# Designing a minibinder against a DUF192 protein

The target is a DUF192 domain-containing protein from Alphaproteobacteria, and the sequence used here may be just one domain of it.

Target sequence: MILHTASGVHRIDIEVAESDQEKAYGLMFRRSLGDDQGMLFPYPTAHEITMWMRNTFIPLDMIFIRADGIVHRVETDTEPHSERIIGSQGDVTGVLEMKAGSARRLGIKPGDRVEHSHFKAAAKR

Starting binder, 78 residues: GNAIIDNINPKAFLKYAAKQLLKNAEEEGLDEDELFELYDEQFDFFEENGFAEEDGKKYSKEEFREYALKARKEREAQ

This is the structural model for those sequences.
């Protein structure tokens, strides 16, 4: 996965949570993530996506990504073990989770572009 | 984190979780007793969070351990 931000171009090694059980497990019980590692939660259709930190030991940054690969919203420094519902606040097709601090380190902001085969450039209107 | 999924199939979830724990335990070099302690601890979290029951049926620690043993046998058989 390639992230295009104001600070440059960043390659992220991702695990992909495809099925419902894979997504529900997510990063539960993970004790660490590398600086340029993450998990992608891909969805086939655009809709509101909800996440939480249930059974999650490490703080994370959550990057909500539209169907065209544009970053919609970033939730930073999520609280371990929290059952607070964290929503995309709009229609998205993916969530990228990275360890907390990654969004600040890489300069990830709404409007940034993500390259991965799951996301397609928006069709011209 | 993880996705909030309504009506997750607890059997499929527990089977997947057992496989992920086996991978992590092998990477850490845990012995068999350490592995089963880890499964029991994780099952307690699943039970507390409602991942271990469906329509009034409750899954047990023994059933979760059986998924772990089956996953290990399948890996050894290649």
């Amino acid at each position: 996965m390639i992230l295009h931000t104001a600070s440059g171009v960043h390659r992220i090694d991702i695990e992909v949570a495809e099925s419902d059980q894979e997504k529900a497990y997510g990063l539960m019980f993970r004790r660490s993530l590398g600086d340029d590692q993450g998990m992608l939660f891909p969805y086939p259709t655009a809709h509101e996506i909800t996440m939480w930190m249930r059974n999650t030991f490490i703080p994370l940054d959550m990057i909500f990504i539209r169907a065209d690969g544009i970053v919609h919203r970033v939730e930073t420094d999520t609280e371990p073990h929290s059952e607070r519902i964290i929503g995309s606040q709009g229609d998205v097709t993916g969530v990228l989770e990275m360890k907390a601090g990654s969004a600040r380190r890489l300069g990830i902001k709404p409007g940034d572009r993500v390259e991965h085969s799951h996301f397609k450039a928006a069709a011209k209107r | 984190g993880n996705a909030i999924i309504d009506n997750i199939n607890p059997k499929a979830f527990l089977k997947y979780a057992a496989k992920q724990l086996l991978k992590n335990a092998e990477e850490e070099g845990l012995d068999e007793d350490e592995l089963f302690e880890l499964y029991d601890e994780q099952f307690d979290f699943f039970e507390e969070n409602g991942f271990a029951e469906e329509d009034g049926k409750k899954y047990s620690k023994e059933e979760f351990r059986e998924y772990a043993l089956k996953a290990r046998k399948e890996r050894e058989a290649q």

The site on the target comprises a helix from Asp20 to Tyr25, loops carrying Leu27 to Phe29 and Thr50 to Thr56, and nearby strand residues such as Glu97. The binder meets it with an N-terminal loop and its first two helices. All structures and changes in binding here come from computation, not experiment. Each candidate is made by mutating the current lead, initially the starting binder, and is compared with it.

1. What do A12P and Q42R do, given that Ala12 grazes the target's Gln21, while Gln42 hydrogen-bonds to its Tyr25 and lies against its Phe29? The candidate is predicted to bind far better and becomes the current lead. Pro12 still only grazes Gln21. Arg42 rests on the target's Phe29 and Phe57, though near its like-charged Arg31, and the binder's hydrogen bonds to Tyr25 and Arg54 from positions 42 and 49 disappear. Arginine's long side chain may suit this aromatic patch, but the pair cannot separate the two effects.

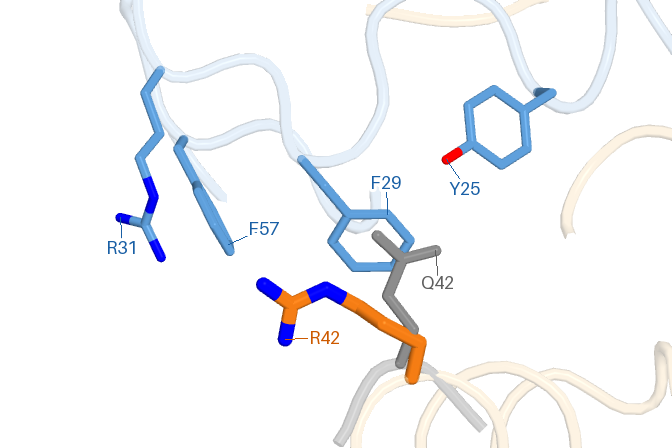
Q42R with the target's Tyr25, Phe29, Arg31 and Phe57, showing the old side chain in gray, the new one in orange and target residues in blue. Each close-up shows one of several predicted models, with close polar atoms joined by dashes; the text goes by what most predictions agree on, which may be fewer bonds.

2. Tyr16 lies against the target's Gln21, Glu22 and Tyr25, and Phe45 against its Phe29 and Asn55. How do Y16R and F45W fare? They rank far lower, and no reliable bound structure emerges. Losing one ring or enlarging the other could spoil the fit, but there are no contacts to check.

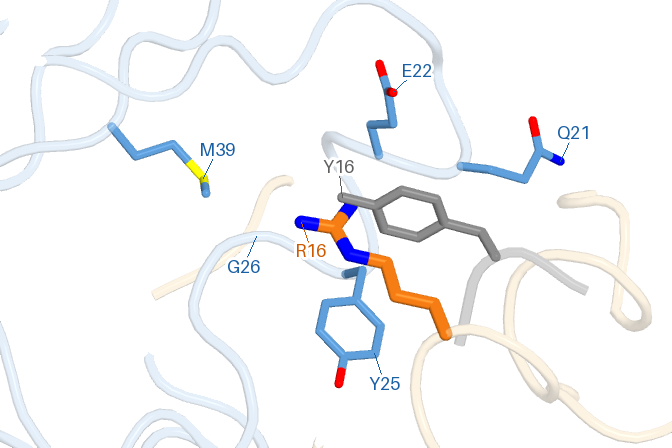
Y16R with the target's Gln21, Glu22, Tyr25, Gly26 and Met39.

3. What about N24E and F64Y, where neither original residue consistently touches the target? Predicted binding is reduced. Glu24 brushes the target's Phe29 and Arg31, and Tyr64 stays clear. The binder's Phe51 gains contact with target Met28, while its Gly1 loses a hydrogen bond to target Glu97. That loss may matter, though its link to either mutation is unclear.

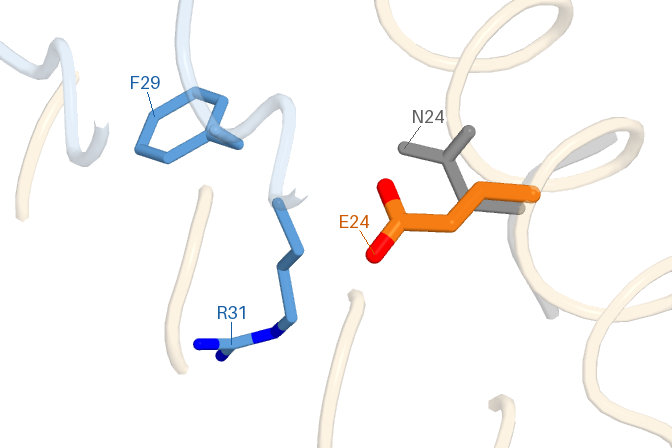
N24E with the target's Phe29 and Arg31.

4. Gly1 hydrogen-bonds through its backbone to the target's Leu27, Thr56 and Glu97, and Phe45 touches its Phe29 and Asn55. What follows from G1I with F45Y? The candidate is predicted to bind far worse. Ile1 presses among target residues including Met51, Trp52, Met53, Leu60 and Met62, but loses the Glu97 bond, and Tyr45 lets go of Asn55. The added hydrophobic contact may not repay the disturbance to a buried chain end, although Tyr45 could also be responsible.

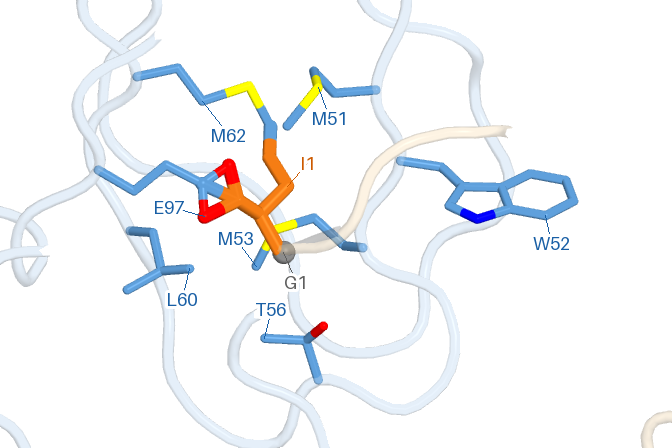
G1I with the target's Met51, Trp52, Met53, Thr56, Leu60, Met62 and Glu97.

5. Leu21 lightly touches the target's Tyr25 and Phe29, while Phe45 sits on its Phe29 and Asn55. How does L21F with F45W compare? It ranks far worse. Phe21 only skims Tyr25. Trp45 spreads to the target's Met28 and Arg54 and hydrogen-bonds to Asn55, while the binder's Asn49 loses its hold on Arg54 and Asn55. The larger ring may be displacing a useful neighbor.

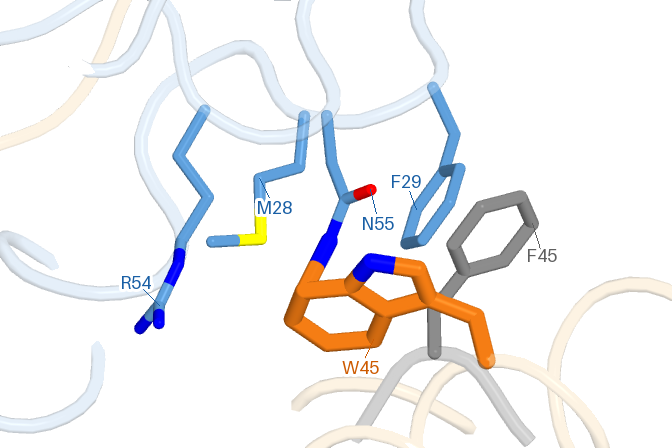
F45W with the target's Met28, Phe29, Arg54 and Asn55.

6. What happens with I8T and R42Q, when Ile8 covers the target's Asp20 and Ala24, and Arg42 its Phe29 and Phe57? Predicted binding is greatly reduced, with no dependable placement of the binder. Both mutations shorten a contacting side chain. The starting binder does dock with Gln42, so the more polar Thr8 may contribute.

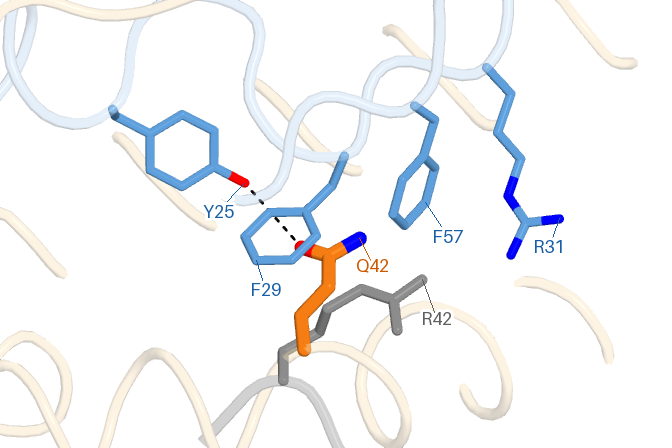
R42Q with the target's Tyr25, Phe29, Arg31 and Phe57.

7. Ala3 touches the target's Lys23 and Met51, and Ile4 its Thr50, Met51, Trp52 and Ile85, with backbone hydrogen bonds to Lys23 and Thr50 respectively. Where do A3L and I4L rank? The pair ranks lower. Leu3 reaches the target's Phe41 and Tyr43, but Leu4 loses Met51 and Thr50, including the backbone bond. Extra bulk at position 3 may push its neighbor out of place.

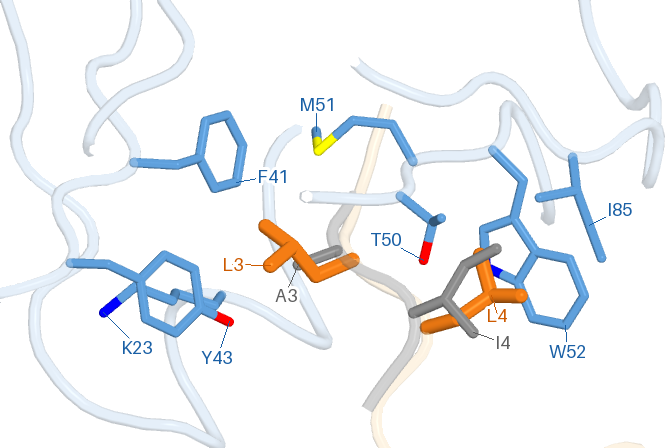
A3L and I4L with the target's Lys23, Phe41, Tyr43, Thr50, Met51, Trp52 and Ile85.

8. What if A3L is paired with A17W, replacing the alanines that touch the target's Lys23 and Met51, and its Tyr25, respectively? This is predicted to diminish binding sharply, and the modelled complex is uncertain. Leu3 still allowed docking in the previous candidate, so a plausible cause is tryptophan crowding Tyr25.

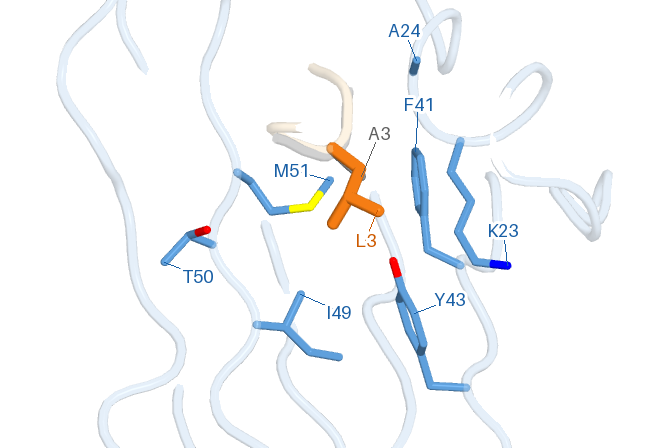
A3L with the target's Lys23, Ala24, Phe41, Tyr43, Ile49, Thr50 and Met51.

9. Tyr39 has no lasting target contact, while Asn49 lies against the target's Arg54 and hydrogen-bonds to its Asn55. What do Y39A and N49D bring? Predicted binding is improved, and this candidate becomes the current lead. Asp49 keeps those contacts and adds a salt bridge to Arg54, despite the target's nearby Glu83. The binder's Arg42 now hydrogen-bonds to target Tyr25 and is no longer close to target Arg31. The charge pairing is a likely reason, though Ala39, still away from the target, could act indirectly.

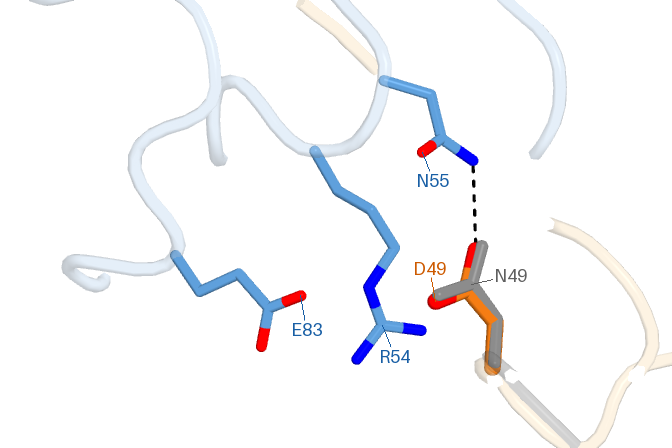
N49D with the target's Arg54, Asn55 and Glu83.

10. How do L30F and A52V fare, at loop positions with no regular target contact? The candidate ranks far lower and has no trustworthy binding arrangement. Interface contacts cannot explain this, but either larger side chain might disturb the binder's own fold.

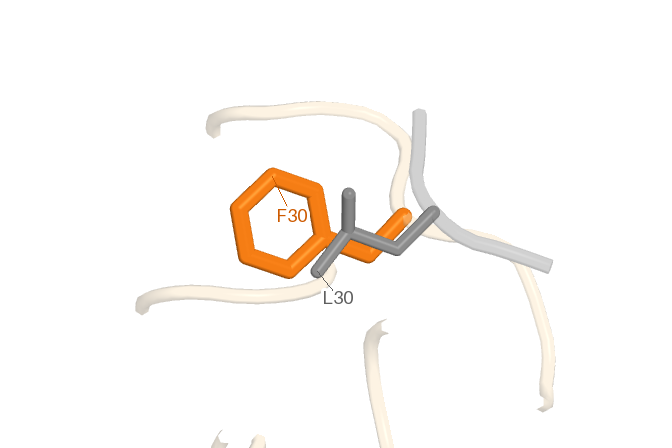
L30F, with the variant overlaid on the earlier design's pose and no target residue near enough to draw.

11. Ile4 fits against the target's Thr50, Met51, Trp52 and Ile85, and Phe45 against its Phe29 and Asn55. What is the effect of I4A with F45D? The result is predicted to bind much worse. Ala4 keeps the backbone bond to Thr50 but cannot reach Ile85, and Asp45 scarcely meets its partners. The binder's Ala3 and Ile5 also lose packing. New contacts from binder residues 9, 10 and 12 apparently cannot replace the lost hydrophobic surface.

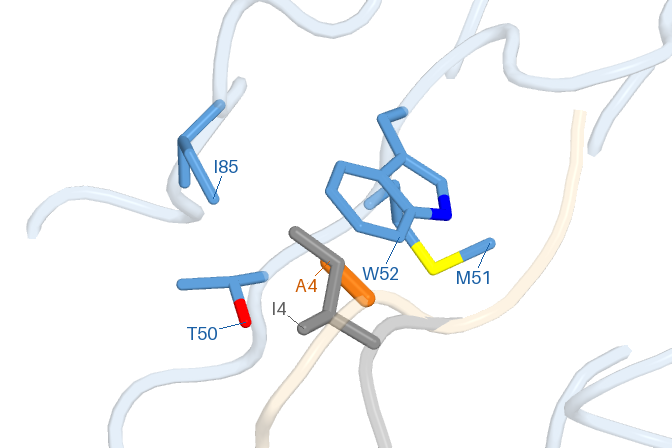
I4A with the target's Thr50, Met51, Trp52 and Ile85.

12. Ile8 rests on the target's Asp20 and Ala24, while Arg42 bonds to its Tyr25 and touches its Phe29. What comes of I8L and R42G? They rank far worse. Leu8 keeps the same partners, whereas Gly42 has none. Glycine is the likelier cause, since it removes the side chain and tends to destabilize helices.

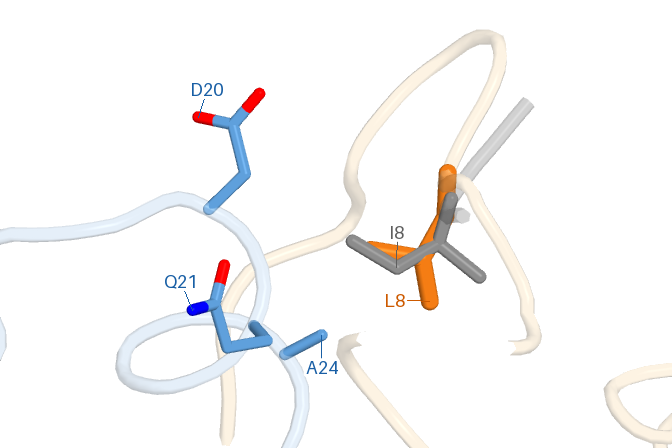
I8L with the target's Asp20, Gln21 and Ala24.

13. Pro12 touches the target's Gln21, and Glu26 has no steady partner there. What do P12A and E26D do? Predicted binding is essentially unchanged, so the current lead stays. Ala12 still meets Gln21, Asp26 stays clear, and the binder's Phe13 trades target Gln21 for Met28. Proline seems dispensable, which points toward Arg42 as the source of the first candidate's gain.

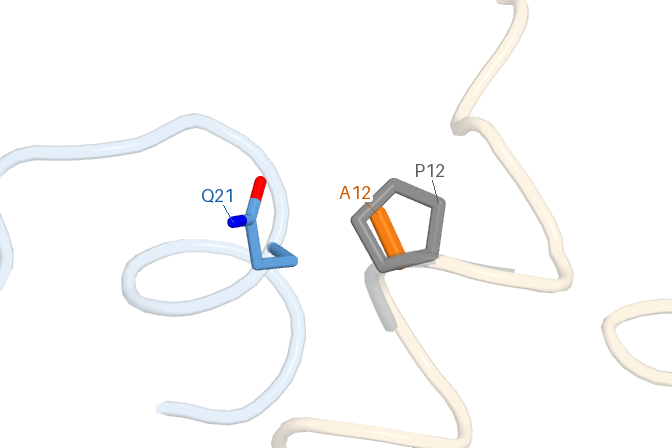
P12A with the target's Gln21.

14. What about I4L with R42V, changing the isoleucine on the target's Thr50, Met51, Trp52 and Ile85 and the arginine on its Tyr25 and Phe29? Predicted binding falls steeply. This time Leu4 retains all of those contacts. Val42 touches Phe29 but cannot bond to Tyr25, although the binder's Phe46 now meets that tyrosine. Valine's short reach and poor fit in helices offer the likelier explanation, but a cost from Leu4 remains possible.

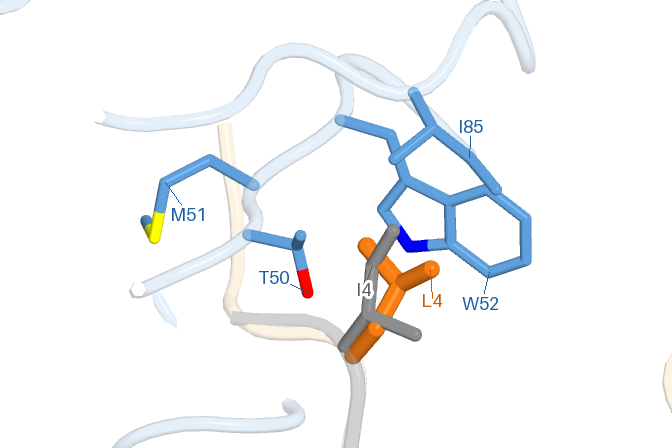
I4L with the target's Thr50, Met51, Trp52 and Ile85.

15. Ala3 meets the target's Lys23 and Met51, and Phe46 its Phe29. Where does A3E with F46K land? It ranks much lower. Glu3 adds a hydrogen bond to target Tyr43, but Lys46 leaves the interface. The binder's Ile8 also loses target Asp20 and Ala24, and its Arg42 loses the Tyr25 bond. Placing a charge in a confined spot and removing an aromatic contact could both be costly.

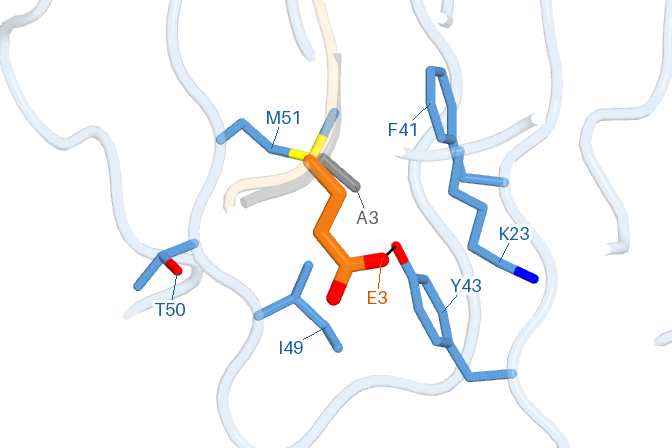
A3E with the target's Lys23, Phe41, Tyr43, Ile49, Thr50 and Met51.

16. What happens when P12A, at the contact with the target's Gln21, is combined with L30F, away from the interface? The candidate ranks about level with the current lead, which is kept. Ala12 grazes Gln21, and Phe30 makes no steady target contact. Since Phe30 is tolerated here, A52V becomes the main suspect in candidate 10.

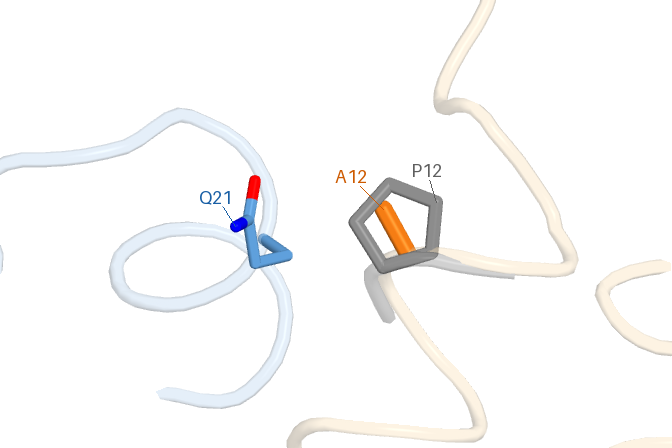
P12A beside the target's Gln21.

17. Ile5 covers the target's Asp20 and Ala24, and Tyr16 its Gln21, Glu22 and Tyr25. How do I5Q and Y16T compare? They are predicted to diminish binding. Gln5 loses Asp20, Thr16 loses Tyr25, and the binder's Phe13 slips off Gln21. Thinner coverage of the target's helix probably accounts for the drop.

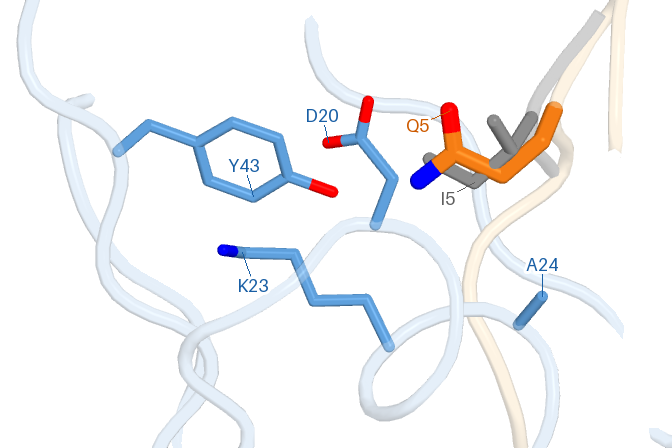
I5Q with the target's Asp20, Lys23, Ala24 and Tyr43.

18. What do A3H and F46W do, with Ala3 against the target's Lys23 and Met51 and Phe46 against its Phe29? The candidate is predicted to bind far worse, and its position on the target is unreliable. Both mutations add bulk, so crowding is plausible, but neither can be singled out.

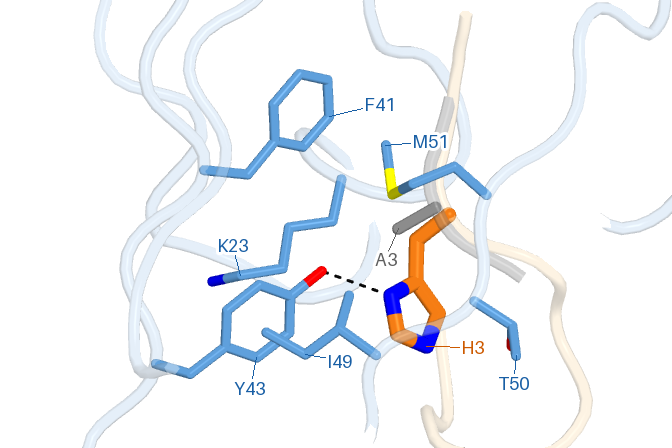
A3H with the target's Lys23, Phe41, Tyr43, Ile49, Thr50 and Met51.

The best design overall is candidate 9, carrying A12P, Y39A, Q42R and N49D. It ranks far higher than the starting binder, and its interface is predicted with confidence.

Final sequence: GNAIIDNINPKPFLKYAAKQLLKNAEEEGLDEDELFELADERFDFFEEDGFAEEDGKKYSKEEFREYALKARKEREAQ

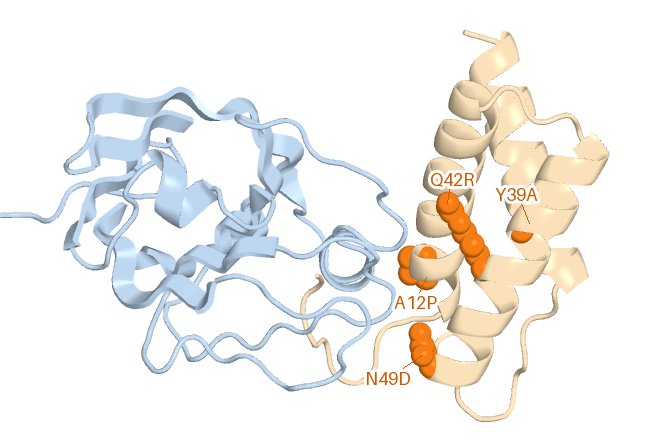
The whole final complex, with the target in pale blue, the binder in pale orange and the side chains that differ from the start as orange spheres.

Because mutations came in pairs, preferences at single positions remain inferences. The predictions favor a binder whose N-terminal loop fits closely into the target. Small Gly1 and Ala3, together with Asn2 and Ile4, make backbone hydrogen bonds to the target's Leu27, Lys23, Trp52 and Thr50, and Ile4 extends hydrophobic contact to its Ile85. Along the target's helix, they favor the binder's nonpolar Ile5 and Ile8, aromatic Phe13 and Tyr16, and compact Ala17. Binder position 12 accepts proline or alanine.

On the binder's second helix, the predictions favor a long arginine at 42 reaching the target's Tyr25 and Phe29, phenylalanines at 45 and 46 against Phe29, and an acidic residue at 49 facing the target's Arg54. They argue against enlarging binder positions 1, 3 or 17, shortening 42, replacing either of those phenylalanines with a larger or charged residue, and probably adding bulk at 52. Extra contacts alone do not bring better predicted binding here, especially when existing hydrogen bonds are lost along the way.